Client: A lone tryptophan sits among the phenylalanines and leucines of this site, on a HigA family addiction module antitoxin from Alphaproteobacteria.

The target sequence is: MNLPKTEIARRLGISRQTLYDLIEERQPVTPAMALRLGRLFGNAPEFWANLQRDLDLRTLEVRMASELAAIESIAA

The starting 70-residue minibinder is: SSALVKLFALIVAVRIRRHRPGISQEELLRIVIDLTVNYLPIELTDDDFDSIERVVEKVMAGVDFENDDD

Co-folded model of the target and the binder:
């Protein structure tokens, strides 16, 4: 099904501005949003929540690279 | 659906590009496809791949999505 963004927002029960904030990373995919998205698209909310976790880790690994390098691993 | 794939691709592509502004279009496309396959348990059609490619092109060009109801 091909839906314009305004119809997606209406079906999610959110404002058009909230959807654009989500797309533009002005807000994260929160657990509440993951539940709404999972209900609308018929996939498990965990896929959306896990996506947000993966994206956060990718971002923070780059941003925190110097801090992480300063931590001595004890796993060896 | 194409709406699911497009929204997923938008969310991913905008975030990756924002935090890696020097990323090439080819690498961004690869990451978006990899994450789509990894997180959406659907079989992607040729139209889905075309949609992902169009999303990536728009993100690389700096399209303002508040003025794009596509």
């Amino acid at each position: 099904m091909n839906l314009p963004k305004t119809e997606i927002a209406r079906r999610l029960g959110i404002s058009r501005q909230t959807l654009y904030d989500l797309i533009e990373e002005r807000q994260p995919v929160t657990p509440a949003m993951a539940l709404r998205l999972g209900r609308l698209f018929g996939n498990a909310p965990e896929f959306w929540a896990n996506l947000q976790r993966d994206l956060d880790l990718r971002t923070l690994e780059v941003r925190m690279a110097s801090e992480l390098a300063a931590i001595e691993s004890i796993a060896a | 659906s194409s709406a699911l794939v497009k929204l997923f691709a938008l969310i991913v592509a905008v975030r990756i590009r924002r935090h890696r502004p020097g990323i090439s279009q080819e690498e961004l496309l690869r990451i978006v496809i990899d994450l789509t396959v990894n997180y959406l348990p659907i079989e992607l059609t040729d139209d889905d791949f075309d949609s992902i490619e169009r999303v990536v092109e728009k993100v690389m060009a700096g399209v303002d999505f508040e003025n794009d109801d596509d």

How do they meet?

Consultant: Every structure here is a computational prediction, and every outcome is calculated from its interface rather than measured. The binder's first helix lays Leu4, Leu7 and Phe8 across a hydrophobic patch that includes target Trp48, Phe41 and Ile23. Farther along, binder Arg15, Arg18 and His19 meet the polar turn around target Glu25.

Client: What does Val14Glu do in that helix?

Consultant: Predicted binding is reduced. Valine touches target Ile23 and Glu24, whereas glutamate keeps only Glu24, and placing two acids together is probably unfavorable. The starting design remains the parent, the best design so far, on which each candidate is built.

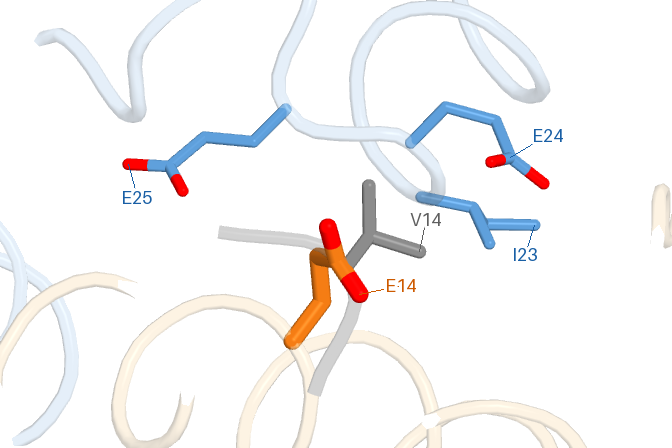
Val14Glu is shown with the old side chain gray, the new one orange, and target Ile23, Glu24 and Glu25 blue. Dashes in these pictures mark polar contacts in a single prediction; the text follows the consensus of the predictions, so the two can differ.

Client: And Arg15Lys with Pro41Ala?

Consultant: That candidate scores far below the parent. Arginine hydrogen-bonds to the target backbone at Leu22, Ile23 and Gln27. Lysine instead makes a salt bridge with target Glu25 and a hydrogen bond to Gln52, which suggests that charge alone cannot replace arginine's spread of donors. However, binder position 41 also loses target Phe47, so either mutation may contribute.

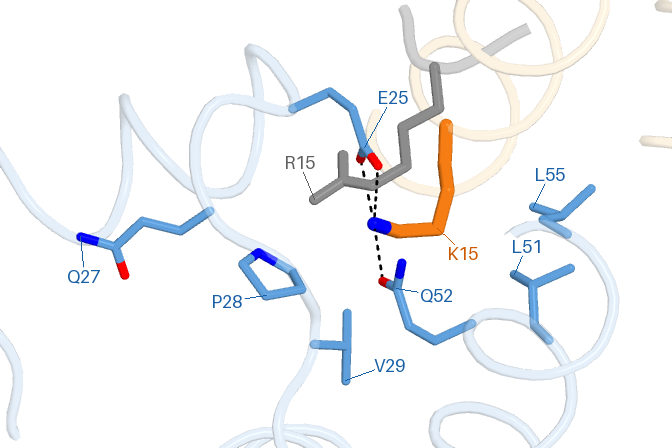
Arg15Lys is shown among target Glu25, Gln27, Val29 and Gln52.

Client: What about Phe8Ile with Phe65Leu?

Consultant: Predicted binding is essentially unchanged, and a tie leaves the parent in place. Isoleucine keeps target Trp48 and trades Leu51 for Phe47. In the binder's tail, Leu65 only grazes target Ile23, where phenylalanine rests firmly. Neither ring appears essential.

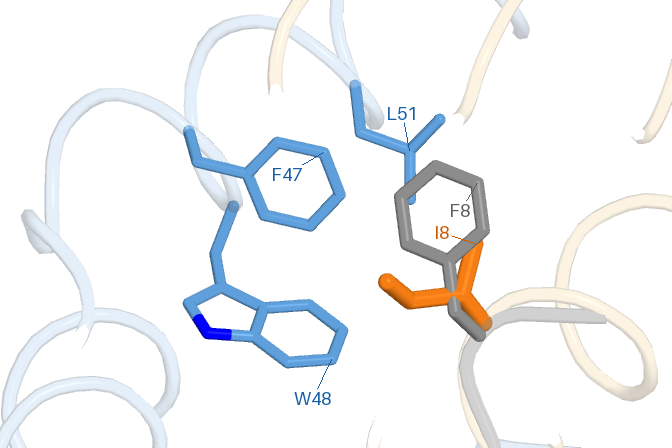
Phe8Ile appears beside target Phe47, Trp48 and Leu51.

Client: How do Phe8Leu and Pro41Val fare?

Consultant: They score about level with the parent. Leucine meets target Phe41 and Trp48, while valine in the binder's loop finds no lasting partner. All three side chains at position 8 reach target Trp48, so hydrophobic coverage may matter more than exact shape.

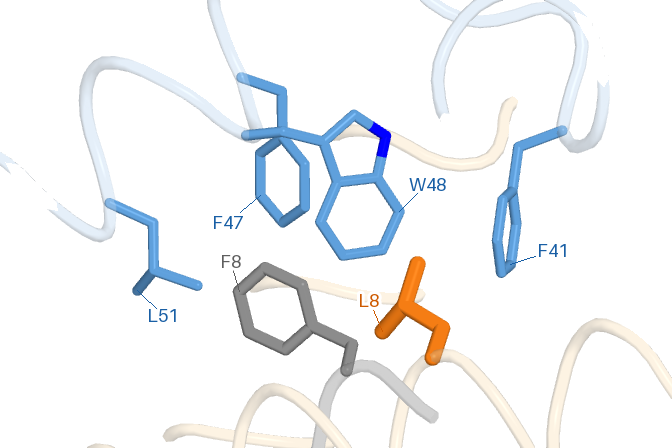
Phe8Leu is drawn with target Phe41, Phe47, Trp48 and Leu51.

Client: Suppose the candidate has Arg18Tyr and Glu66Met?

Consultant: Computed binding holds steady. Tyrosine gives up salt bridges to target Glu24 and Glu25. Methionine stays against target Tyr20 but loses the bonds to Gln17 and Arg26. Relief of repulsion from target Asp21, and a new salt bridge from binder Arg15 to target Glu25, may compensate.

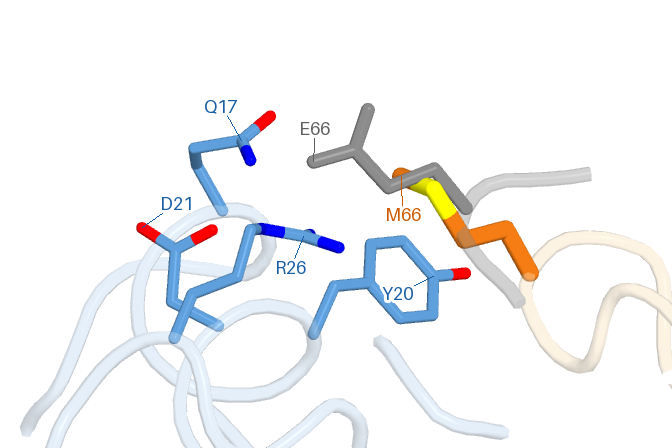
Glu66Met is shown near target Gln17, Tyr20, Asp21 and Arg26.

Client: What does Tyr39Glu do in the second helix?

Consultant: It is predicted to boost binding, and this candidate becomes the parent. Tyrosine lies against target Asn50 and Leu51 and hydrogen-bonds to Asp54. Glutamate instead bonds to target Asn43 and rests against Phe47. That polar attachment may seat the binder better beside the aromatic patch.

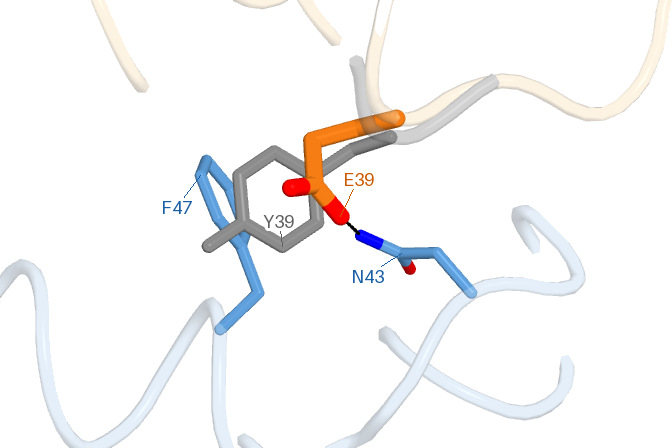
Tyr39Glu is shown with target Asn43 and Phe47, the old binder overlaid on the new pose.

Client: From there, what about Leu35Phe with Glu39Asp?

Consultant: Expected affinity stays about the same, so neither is kept. Phenylalanine adds target Leu51 to leucine's contact with Phe47. Aspartate still touches target Phe47 and bonds to Asn43 through its own backbone, apparently preserving the attachment.

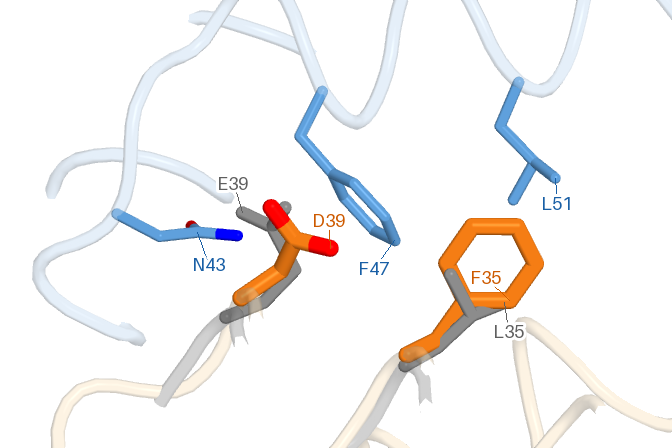
Glu39Asp and Leu35Phe appear with target Asn43, Phe47 and Leu51.

Client: And Asp68Lys in the tail?

Consultant: It scores on a par with the parent. Aspartate only brushes target Lys5 and Tyr20, and the new lysine bonds to target Lys5 through its backbone. Side-chain charge seems to matter little here.

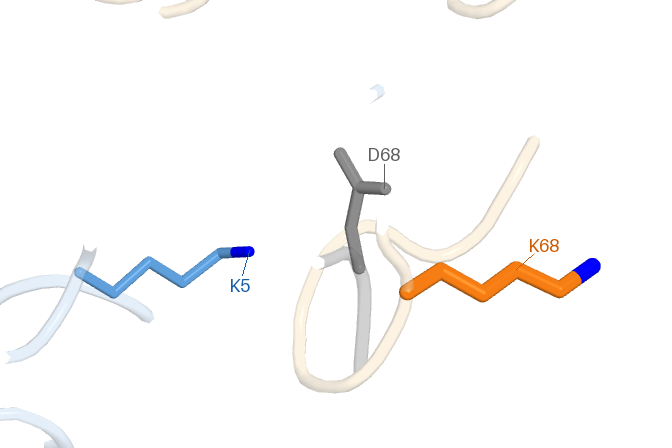
Asp68Lys is drawn beside target Lys5.

Client: What happens with Ala3Ser and Arg15Thr?

Consultant: Computed binding goes down sharply. Serine adds hydrogen bonds to the target backbone at Met1 and Leu3. Threonine touches only target Leu51, losing arginine's bonds to Gln52 and to the backbone of Leu22 and Gln27. Its short reach is the likelier cause, though the pair does not isolate it.

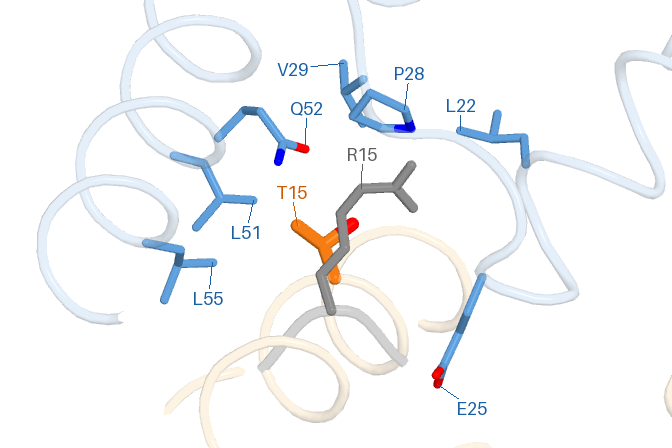
Arg15Thr is shown among target Leu22, Glu25, Leu51 and Gln52.

Client: How about Ser2Arg with Glu39Gly?

Consultant: Predicted binding hardly moves. Binder position 2 goes from a glancing contact with target Met1 to nothing consistent. Glycine loses target Phe47, yet its backbone still bonds to Asn43, suggesting that this link matters more than a negative charge.

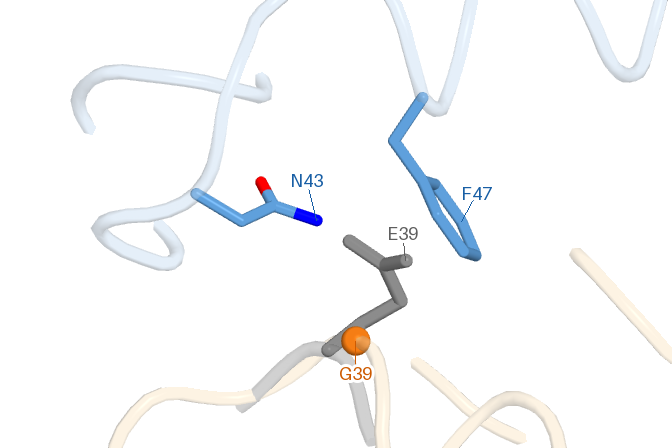
Glu39Gly appears beside target Asn43 and Phe47.

Client: And Glu39Leu alone?

Consultant: It is expected to reduce affinity greatly. Leucine leaves target Asn43 and Phe47 for Leu51, and the binder shifts, with its Leu4, Leu7 and Phe8 all changing contacts. Like the original tyrosine, a large hydrophobic side chain here may draw the helix away from target Asn43. The parent keeps Glu39.

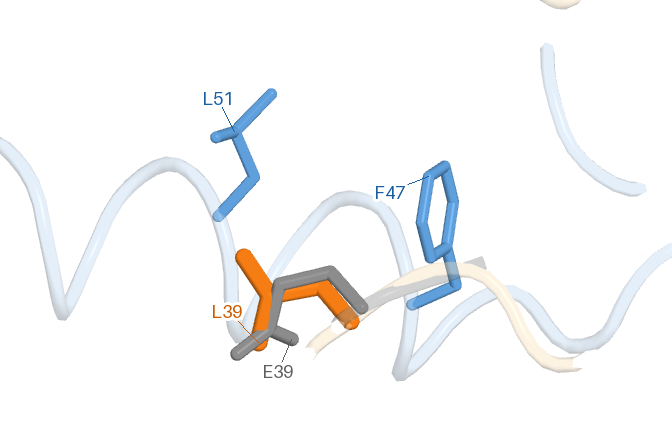
Glu39Leu is shown with target Phe47 and Leu51, the old binder overlaid on the new pose.

Client: What do Leu10Phe and Arg15Ile give?

Consultant: Together they are predicted to diminish binding severely. Phenylalanine retains target Ile23 and adds Met1. Isoleucine reaches only target Leu51, and its side chain cannot supply arginine's hydrogen bonds. Each Arg15 replacement so far accompanies a large drop, which implicates that position, although each comes with a second mutation.

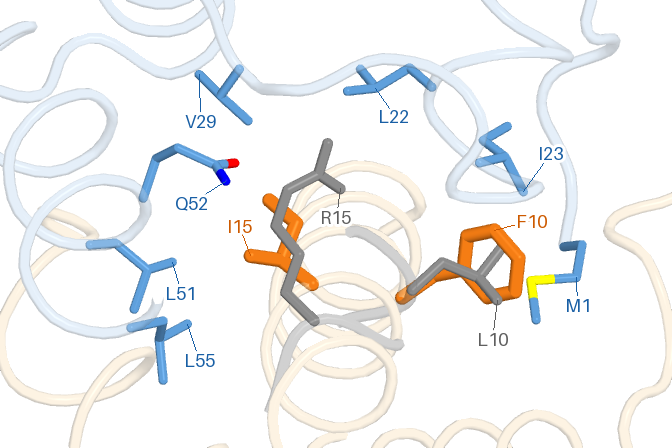
Arg15Ile and Leu10Phe are drawn with target Met1, Leu22, Ile23, Leu51 and Gln52.

Client: What about Leu10Gln with Glu39Gln?

Consultant: This candidate scores above the parent, and both mutations carry forward. Binder Gln10 exchanges leucine's contact with target Ile23 for a hydrogen bond to Lys5. Binder Gln39 keeps target Phe47 and the bond to Asn43, and now also nestles against that asparagine. Neutral amides plausibly suit these polar edges, but neither can take the credit alone.

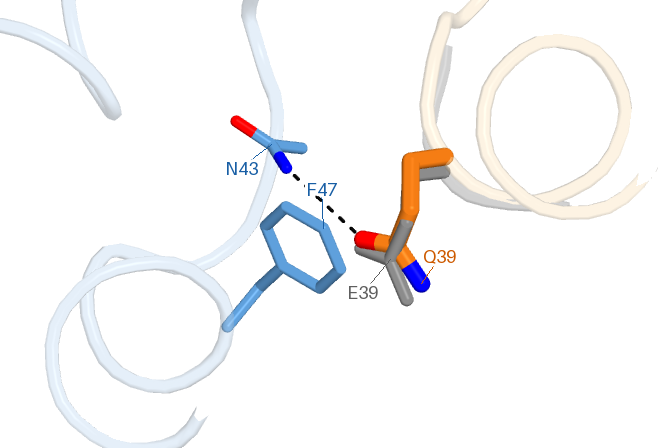
Glu39Gln is shown beside target Asn43 and Phe47.

Client: On that parent, what does Ile11Phe do?

Consultant: Computed binding goes down, so isoleucine stays. It touches target Ile23 and Trp48, and the ring adds Leu19, Leu22 and Leu37. Meanwhile, binder Val12 loses target Trp48, and binder Arg15 swaps a backbone partner, target Gln27, for Ile23. The extra bulk may unsettle its neighbors more than the added contact is worth.

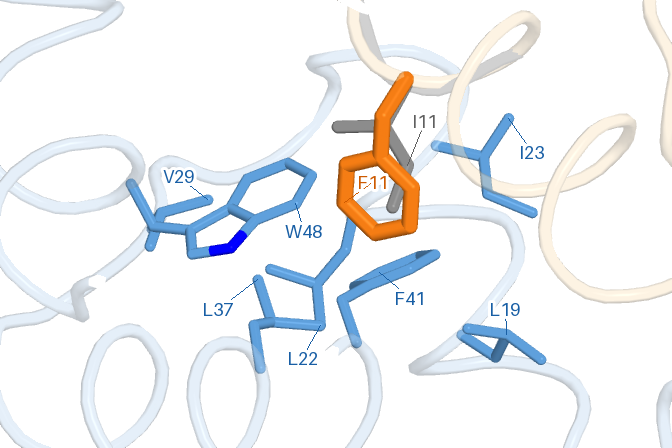
Ile11Phe appears among target Leu19, Leu22, Ile23, Leu37 and Trp48.

Client: And Ser2Gly?

Consultant: Expected affinity is much the same. Serine scarcely reaches target Asn2 and glycine has no regular partner, consistent with a position outside the working interface.

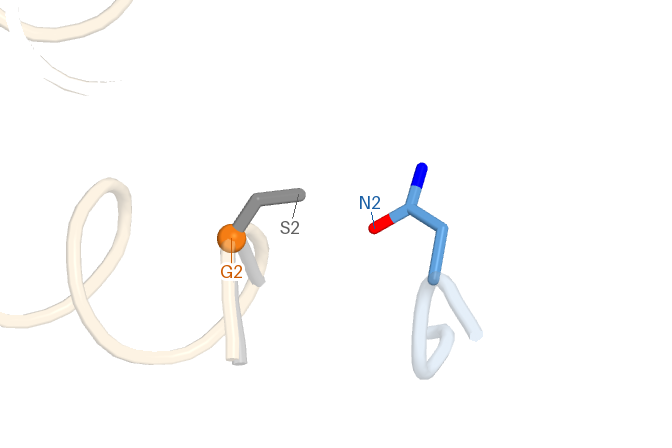
Ser2Gly is drawn near target Asn2.

Client: How does Leu7Phe fare?

Consultant: It scores alongside the parent and is not kept. The ring retains target Ile8, Ile23 and Phe41 and adds Leu12, Leu19, Leu37 and Leu40. Binder Ala3, however, loses target Asn2 and Leu3, and binder Ile11 loses target Ile23, so the changes may cancel.

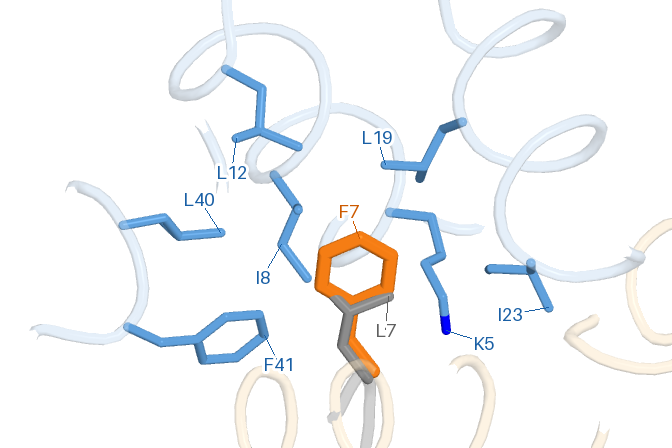
Leu7Phe is shown among target Ile8, Leu12, Leu19, Ile23, Leu40 and Phe41.

Client: Which design is best overall?

Consultant: The one that differs from the start by Leu10Gln and Tyr39Gln. It scores far above the starting design, and its interface is predicted with confidence.

Its sequence is: SSALVKLFAQIVAVRIRRHRPGISQEELLRIVIDLTVNQLPIELTDDDFDSIERVVEKVMAGVDFENDDD

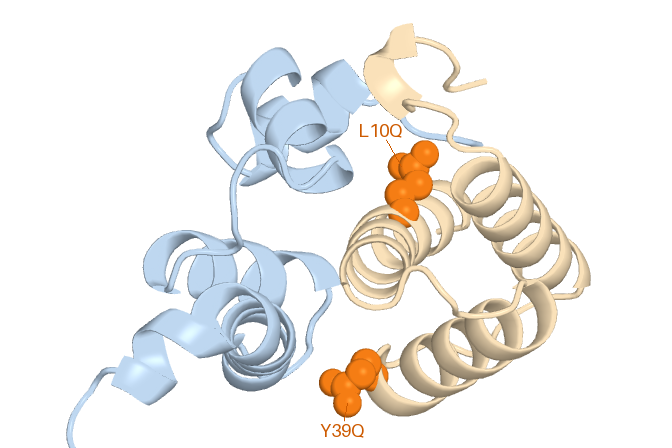
The final complex is shown with the target pale blue, the binder pale orange, and side chains that differ from the start as orange spheres.

Client: So what does this target want from a binder?

Consultant: The predictions favor a hydrophobic helix face, binder positions 4, 7, 8, 11 and 12, over target Ile23, Phe41, Phe47 and Trp48. Positions 7 and 8 accept aliphatic or aromatic side chains, while 11 prefers isoleucine to phenylalanine. Beside that face, they favor arginine at 15, donating hydrogen bonds to the target backbone, and a residue at 39 that bonds to target Asn43. Glutamines at both 10 and 39 give the best combination seen. Position 2 and the tail sites examined are tolerant.

The predictions argue against replacing binder Arg15, putting an acid at 14 beside target Glu24, or placing leucine or tyrosine at 39.